The binder, an antibody Fv, covered a largely helical surface on a helix-turn-helix protein from Oscillospiraceae. This surface took in a loop, the start of the helix that follows it, and one face of a later helix, with nonpolar side chains lying among polar and charged ones.

Target sequence: MRAYLVELRKKHDLSQQDVADYVGISRQYYNAIENGIRQKKMDVTLITKFADLFKTSLQRICDAESEWQDENQ

Starting Fv sequence: VH: EVQLVESGGGLVQPGGSLRLSCAASGYTFTSYGINWVRQAPGKGLEWVGWINAGTGKPTYAADFKRRFTFSLDTSKSTAYLQMNSLRAEDTAVYYCAKGILPTGSGPLLLDVWGQGTLVTVSS VL: DIQLTQSPSSLSASVGDRVTITCSASQDISKFLNWYQQKPGKAPKVLIYFAKMSQSGVPSRFSGSGSGTDFTLTISSLQPEDFATYYCQQGDYYGSTFGQGTKVEIK

Structure prediction before any mutation:
Amino acid sequence: MRAYLVELRKKHDLSQQDVADYVGISRQYYNAIENGIRQKKMDVTLITKFADLFKTSLQRICDAESEWQDENQ
Amino acid sequence: EVQLVESGGGLVQPGGSLRLSCAASGYTFTSYGINWVRQAPGKGLEWVGWINAGTGKPTYAADFKRRFTFSLDTSKSTAYLQMNSLRAEDTAVYYCAKGILPTGSGPLLLDVWGQGTLVTVSS
Amino acid sequence: DIQLTQSPSSLSASVGDRVTITCSASQDISKFLNWYQQKPGKAPKVLIYFAKMSQSGVPSRFSGSGSGTDFTLTISSLQPEDFATYYCQQGDYYGSTFGQGTKVEIK
Repeated sequence: MRAYLVELRKKHDLSQQDVADYVGISRQYYNAIENGIRQKKMDVTLITKFADLFKTSLQRICDAESEWQDENQ
Repeated sequence: EVQLVESGGGLVQPGGSLRLSCAASGYTFTSYGINWVRQAPGKGLEWVGWINAGTGKPTYAADFKRRFTFSLDTSKSTAYLQMNSLRAEDTAVYYCAKGILPTGSGPLLLDVWGQGTLVTVSS
Repeated sequence: DIQLTQSPSSLSASVGDRVTITCSASQDISKFLNWYQQKPGKAPKVLIYFAKMSQSGVPSRFSGSGSGTDFTLTISSLQPEDFATYYCQQGDYYGSTFGQGTKVEIK
């Protein structure tokens, strides 16, 4: 599970459907991303849209993703 | 499926002009940048510039801003590179690439590229 | 203008070798260094973004590291399909530069 995505989404009071709509994917695909099943190597376009939506720097969200990948190889 | 297709390359004499096209599909055209990158035969990649497909604002590398102009037709999801006063040194394969829009201090990244179109400037 | 200098300019290696390519920036660019692969007759494609993030679909043998001015691309076990030229790149809203390229040839 990508806890950083769950925390950012909840901090902004967004549903999984809200995030999925913003980035242009299905809610099911976003749920799989959030649970670590999809995007084990994160597509740069996608993480850039997350940074934009959650109003965080691209560097910060990439650092969080890198930490998740290091823990979940 | 994101796809970019360049066209309009060909043989042109020194001092001539040529317009290249970059037709984009499979994504929201106005949400990204279109970058132009060229590669002379046997040489490395050289960034020419980019245009914001949403605002139409271009940014040129210094060496090109006098002779090269970017434009758009958003109704066709197409970007254009107008090249004027062409020289032999402009001979290259010209690529267009979808760019992640740099926001503030955010970096420029070219995630999907076309296959390129060859421009030959020869007398 | 930020200069990117790659080393080596070319190399020959055998299948299975560990290959290391470096990119040095003329000034601090934080982690904003990207790596591209270009096979003969093809367009470049992104391998690594922001120094160490692997793009979706890139094999795990490719990894990136570095920050500031010194960056490295590593191929842990070279495969026949890795015969290509590799470029580092940086850029922002105002402009972009590429390194001169590193050609990797299979022995």

All structures here were computed, and every effect on binding was judged from those models rather than measured. Binder residues are marked HC (heavy chain) or LC (light chain) and numbered sequentially along each chain, not by an antibody numbering scheme. Unmarked residues belong to the target. Each trial was made from, and compared with, the best design so far, called the baseline.

The first trial changed LC Lys31 to Asn and LC Ser54 to Tyr. There was reason to expect that the pair weakened binding. In the starting design, LC Lys31 of CDR-L1 formed a salt bridge with Asp63, and LC Ser54 of CDR-L2 lay against Lys41. The variant could not be placed reliably on the target. Asparagine cannot form a salt bridge and tyrosine needs far more room than serine, so either could have been responsible.

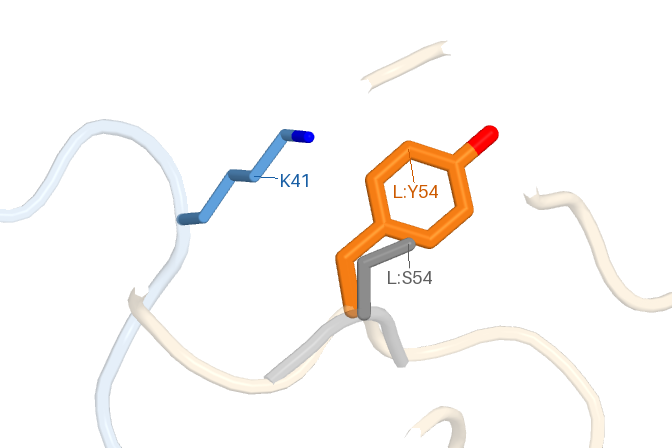
LC Ser54 to Tyr beside target Lys41, with the old side chain gray, the new one orange and target residues blue. Only one of the repeated predictions is pictured each time, with dashes for its possible hydrogen bonds; the text goes by what most predictions agree on, which may be fewer bonds.

The second trial combined HC Leu109 to Phe, HC Asp111 to Ser and LC Tyr49 to Trp. Predicted affinity went down. In CDR-H3, HC Leu109 had rested on Val44 and HC Asp111 had hydrogen-bonded to Thr45. The framework residue LC Tyr49 had contacted Val44 and Ile47 while bonding to the Met42 backbone. No dependable binding arrangement emerged, perhaps because two larger side chains crowded Val44 or because hydrogen bonds were given up.

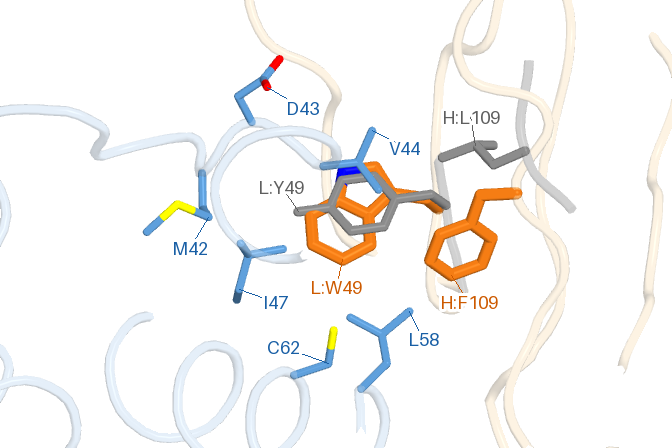
LC Tyr49 to Trp and HC Leu109 to Phe, with target Met42, Val44 and Ile47.

Next came HC Tyr32 to Ala, HC Ile100 to His and LC Phe50 to Lys. Modeling suggested that the binder lost much of its affinity. HC Tyr32 had only grazed Thr45 and Lys49, but HC Ile100 had packed against Thr45 and Thr48, and LC Phe50 against Leu58 and Cys62. The variant's position was uncertain. Putting polar or charged groups on these packing surfaces plausibly cost more than trimming the tyrosine.

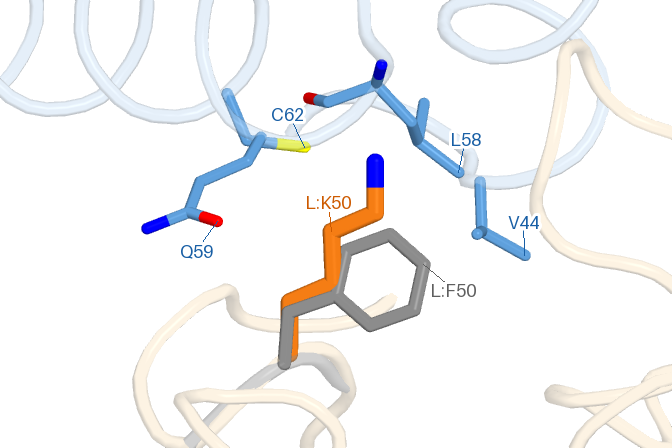
LC Phe50 to Lys, overlaid on the baseline pose, with target Val44, Leu58 and Cys62.

The fourth trial changed LC Ser54 to Gly and LC Ser56 to Thr, both in CDR-L2. Stronger binding was to be expected. LC Gly54 only brushed Lys41 and Met42. LC Thr56 kept the serine's contact with Asp43 and added hydrogen bonds to Gln39 and to the backbone of Lys41 and Asp43, while LC Val58 and LC Ser60 lost theirs to Lys41. Glycine may have let CDR-L2 settle differently against the target loop. Both substitutions entered the baseline.

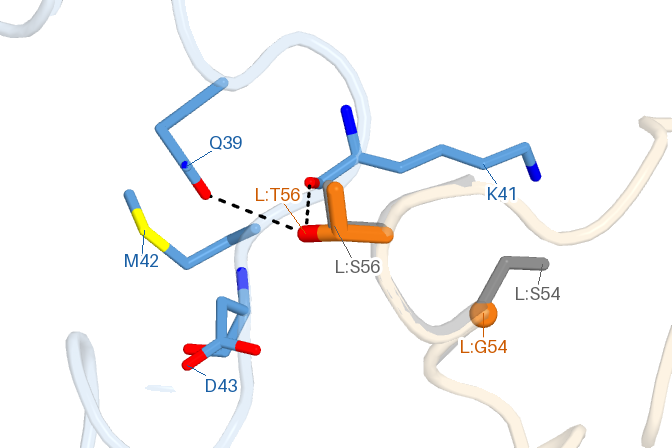
LC Ser56 to Thr and LC Ser54 to Gly, with target Gln39, Lys41, Met42 and Asp43.

For the variant carrying HC Asp111 to Gln and LC Gly54 to Tyr, predicted affinity fell sharply. The aspartate had hydrogen-bonded to Thr45, and the glycine had sat at the edge of the target loop. The models gave no trustworthy complex. Tyrosine at LC position 54 had now appeared in two losing variants, hinting at limited space, although the longer, neutral glutamine could also have hurt.

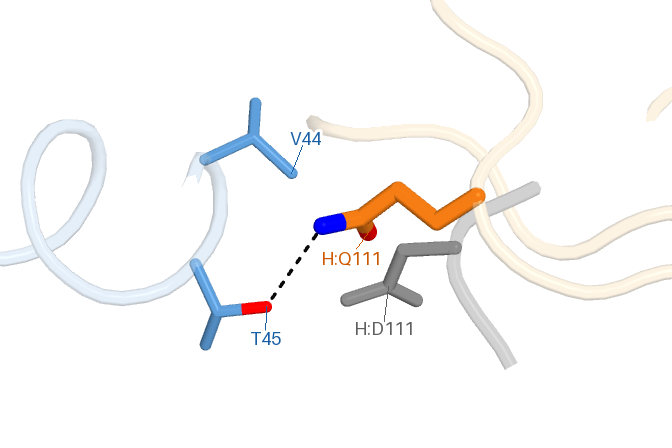
HC Asp111 to Gln, with target Val44 and Thr45.

The sixth trial introduced LC Tyr49 to Ile, LC Met53 to Glu and LC Gly54 to Asp. Modeling pointed to a large loss of affinity. Isoleucine lacks the hydroxyl with which LC Tyr49 could bond to the Met42 backbone. LC Met53 had lain across Cys62, Glu65 and Ser66, so the new acids risked repulsion from an already acidic surface. With no reliable placement of the variant, these explanations remained inferences.

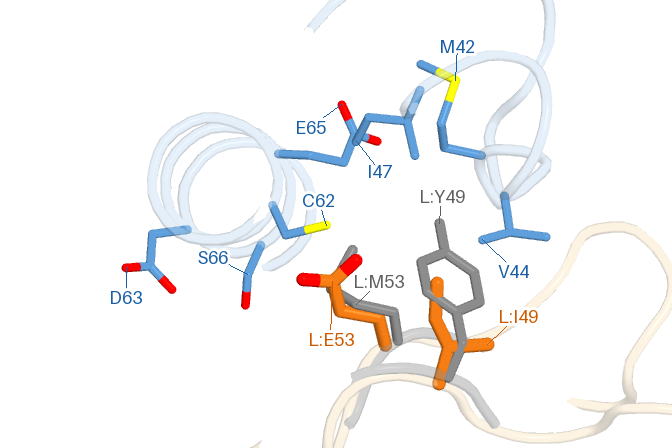
LC Tyr49 to Ile and LC Met53 to Glu, overlaid on the baseline pose, with target Met42, Ile47, Cys62 and Glu65.

The seventh trial changed only LC Lys31 to Phe. There were grounds to expect tighter binding. The salt bridge to Asp63 gave way to packing of the ring against Leu58 and Gln59. LC Lys52 took over the pairing with Asp63, leaving Ser66, and HC Leu101 met Thr48, although HC Asp111 lost its bond to Thr45. The binder thus appeared to gain nonpolar contact while still satisfying the target's charge. This variant became the baseline.

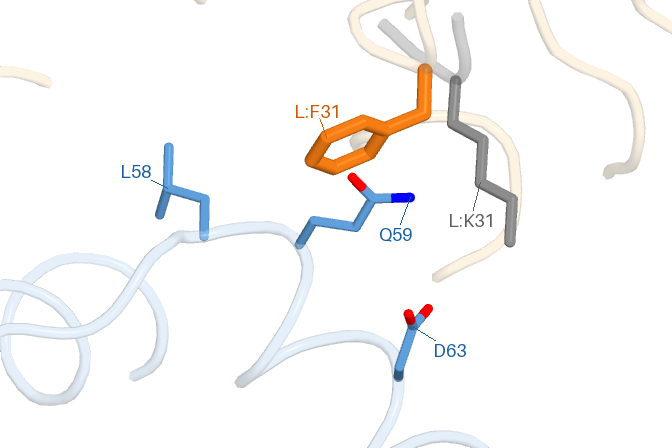
LC Lys31 to Phe, with target Leu58, Gln59 and Asp63.

With HC Ile100 to Leu, LC Phe32 to Tyr and LC Thr56 to Ser, predicted affinity rose. HC Leu100 covered Val44, Thr45 and Thr48 as the isoleucine had, and LC position 32 barely reached Leu58 with either ring. The restored LC Ser56 touched Asp43 without the threonine's hydrogen bonds, while LC Phe31 extended its contact to Cys62. These contacts did not clearly explain the gain, but they suggested that the threonine's bonds were dispensable. All three substitutions were kept.

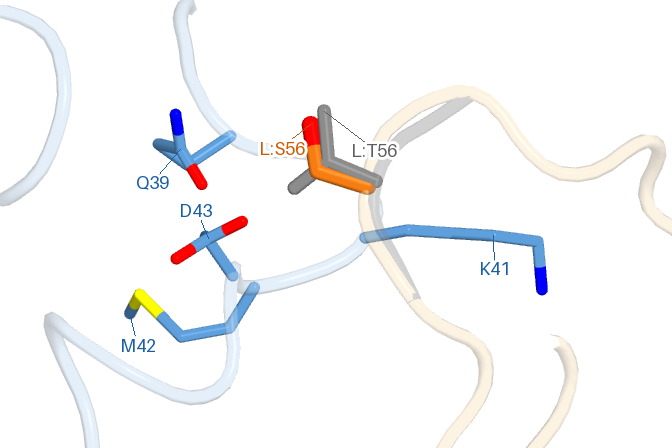
LC Thr56 to Ser, with target Gln39, Lys41 and Asp43.

The ninth trial brought HC Leu108 to Ile, HC Leu109 to Val and LC Tyr93 to Arg. Modeling suggested that the binder gained affinity. HC Val109 still rested on Val44, HC Ile108 lost a marginal contact with Leu58, and LC position 93 in CDR-L3 had no lasting contact before or after. Elsewhere, HC Tyr32 packed against Thr45 and HC Lys98 hydrogen-bonded to it. Against this, HC Asp111 approached the like-charged Asp43, and the contacts of HC Leu100 with Val44, HC Leu101 with Thr48 and LC Phe31 with Cys62 lapsed. The benefit may have come from reseating the heavy chain around Thr45, and the three substitutions were carried forward together.

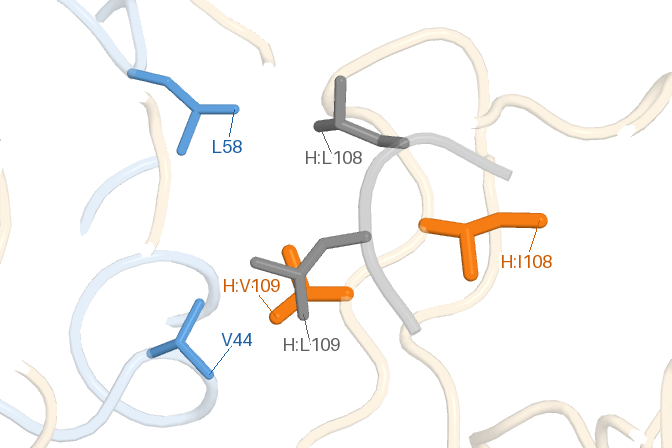
HC Leu109 to Val and HC Leu108 to Ile, with target Val44 and Leu58.

HC Ser105 to Tyr was then tried alone. There was reason to expect binding to be about as strong as before. Neither side chain at this CDR-H3 position made a persistent contact with the target, so the ring apparently had nothing to pack against. The baseline retained serine.

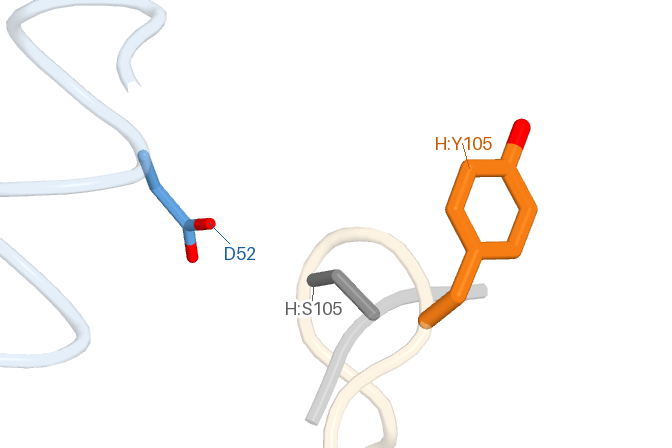
HC Ser105 to Tyr, with target Asp52.

The eleventh trial changed LC Gln55 to Asn. Predicted affinity dropped steeply. The glutamine, in CDR-L2, had both packed against and hydrogen-bonded to Asp43, and had also bonded to the Val44 backbone. Asparagine kept only the backbone bond. The two residues carry the same amide and differ by one methylene group, so reach was the likely issue: the shorter one could not serve both partners.

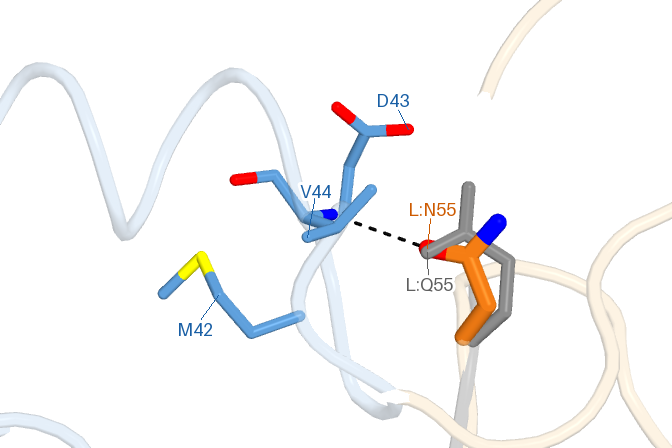
LC Gln55 to Asn, with target Asp43 and Val44.

Upon changing LC Met53 to Val and LC Gly54 to Phe, the binder was modeled to lose a great deal of affinity. The methionine had stretched over Cys62 and Glu65, a span that short, branched valine would struggle to cover, and phenylalanine again put a ring where glycine had sat by Lys41 and Met42. The resulting complex was too uncertain to separate the two effects.

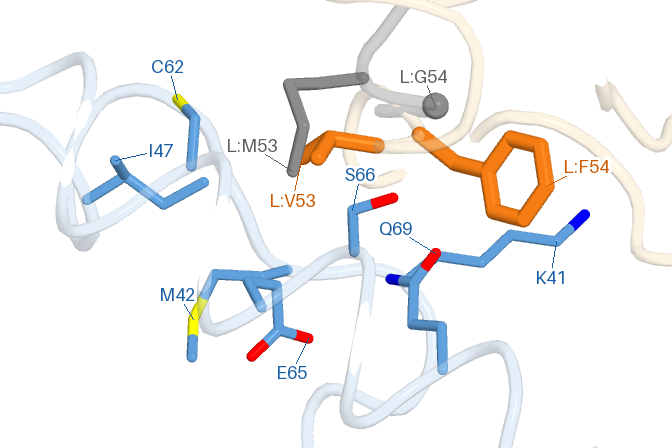
LC Met53 to Val and LC Gly54 to Phe, with target Lys41, Met42, Cys62 and Glu65.

The thirteenth trial changed HC Tyr32 to Gln, in CDR-H1. Much weaker binding was to be expected. The tyrosine now packed against Thr45, whereas glutamine only skimmed Thr45 and Lys49. A flexible amide was evidently a poor replacement for the broad ring, and a position that had looked marginal in the starting design mattered in this baseline.

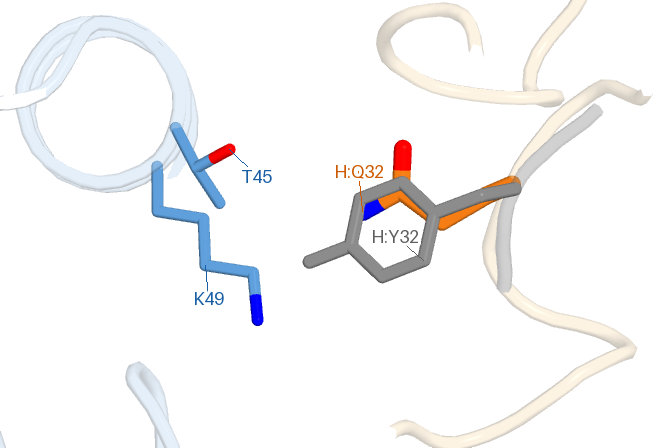
HC Tyr32 to Gln, with target Thr45 and Lys49.

For HC Tyr32 to Glu, HC Leu100 to Ser and LC Gln55 to Ser, predicted affinity went far down. HC Glu32 scarcely reached Thr45, HC Ser100 let go of Thr45 and Thr48, and LC Ser55 exchanged the glutamine's hold on Asp43 and Val44 for a faint contact with Lys41. The HC Lys98 bond to Thr45 and the LC Ser56 contact with Asp43 also disappeared. Separating HC Asp111 from Asp43 did not compensate.

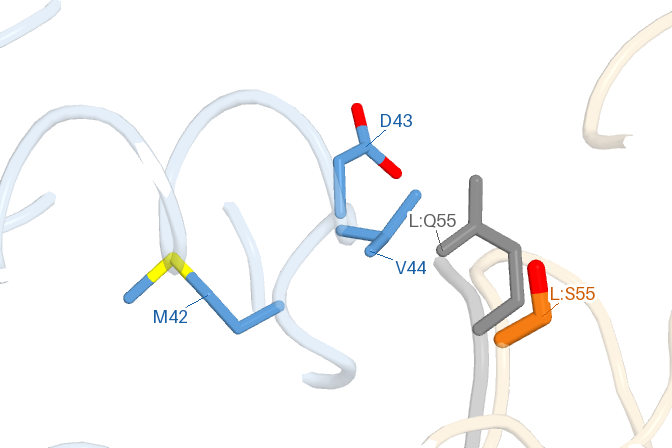
LC Gln55 to Ser, with target Met42, Asp43 and Val44.

The fifteenth trial combined HC Gly106 to Asp, LC Lys52 to Arg and LC Gly54 to His. Modeling indicated a severe loss of affinity, and the variant found no convincing position on the target. HC Gly106 had made no stable contact, though it may have helped shape CDR-H3. Arginine preserved the charge that had paired with Asp63, but with different geometry. Histidine was suspect as another bulky replacement for LC Gly54.

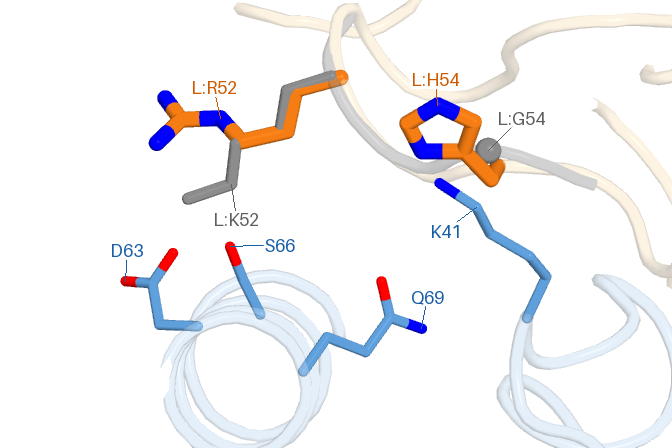
LC Lys52 to Arg and LC Gly54 to His, overlaid on the baseline pose, with target Lys41 and Asp63.

The sixteenth trial changed HC Tyr32 to Asp, HC Val109 to Leu and LC Ser56 to Lys. There was reason to expect far weaker binding. HC Asp32 made no sustained contact, and HC Lys98 lost its bond to Thr45. HC Leu100 moved from Thr48 to Val44, HC Pro102 met Thr48, and HC Asp111 drew away from Asp43. HC Leu109 still packed against Val44, and LC Lys56 against Asp43, without forming a salt bridge. Loss of the tyrosine was a likely contributor, given the effect of replacing it alone.

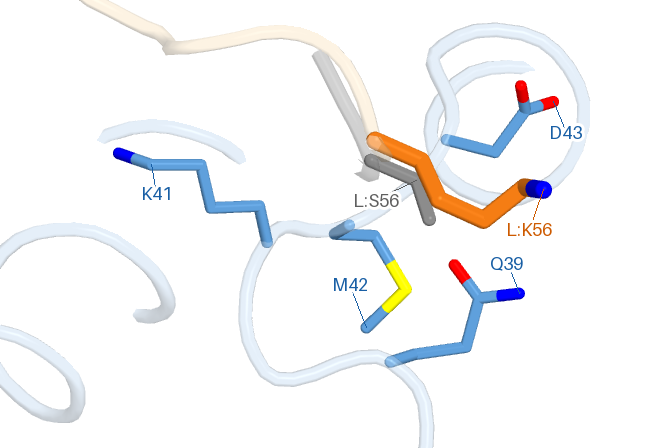
LC Ser56 to Lys, with target Gln39, Lys41 and Asp43.

The best design was therefore the one from the ninth trial, which had a confidently modeled interface and was predicted to bind far more strongly than the start. It carried HC Leu100, HC Ile108, HC Val109, LC Phe31, LC Tyr32, LC Gly54 and LC Arg93.

Final Fv sequence: VH: EVQLVESGGGLVQPGGSLRLSCAASGYTFTSYGINWVRQAPGKGLEWVGWINAGTGKPTYAADFKRRFTFSLDTSKSTAYLQMNSLRAEDTAVYYCAKGLLPTGSGPIVLDVWGQGTLVTVSS VL: DIQLTQSPSSLSASVGDRVTITCSASQDISFYLNWYQQKPGKAPKVLIYFAKMGQSGVPSRFSGSGSGTDFTLTISSLQPEDFATYYCQQGDRYGSTFGQGTKVEIK

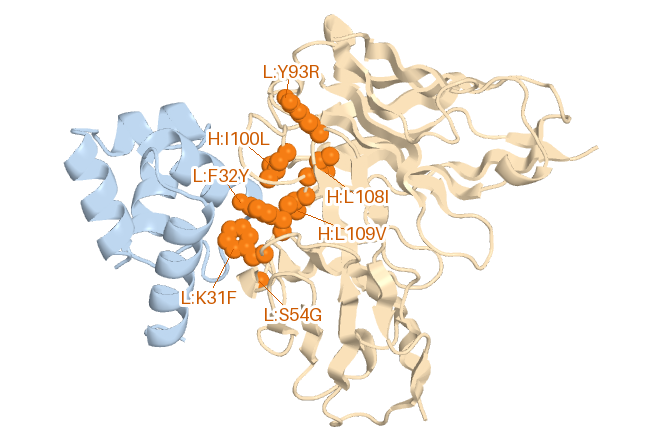
The whole final complex, with the target pale blue, the binder pale orange and side chains that differ from the start as orange spheres.

The predictions favored a binder that surrounded the helix start from Asp43 to Thr48 and covered the patch around Leu58 and Cys62. On the first site, they favored the full length of glutamine at LC position 55 and the ring of HC Tyr32, each supported by a single substitution. Aliphatic side chains at HC positions 100 and 109 supplied packing, HC Lys98 and HC Asp111 hydrogen-bonded to Thr45, and LC Tyr49 joined packing with a bond to the Met42 backbone. On the second site, they favored phenylalanine over lysine at LC position 31, alongside LC Phe50, the long LC Met53, and LC Lys52 to pair with Asp63.

The predictions disfavored shortening LC Gln55 or replacing HC Tyr32 with a smaller polar residue. They also argued against charges on the nonpolar packing surfaces and anything larger than serine at LC position 54, although those changes were only tested in combination. Adding bulk at HC position 105, which made no lasting contact with the target, brought no predicted benefit.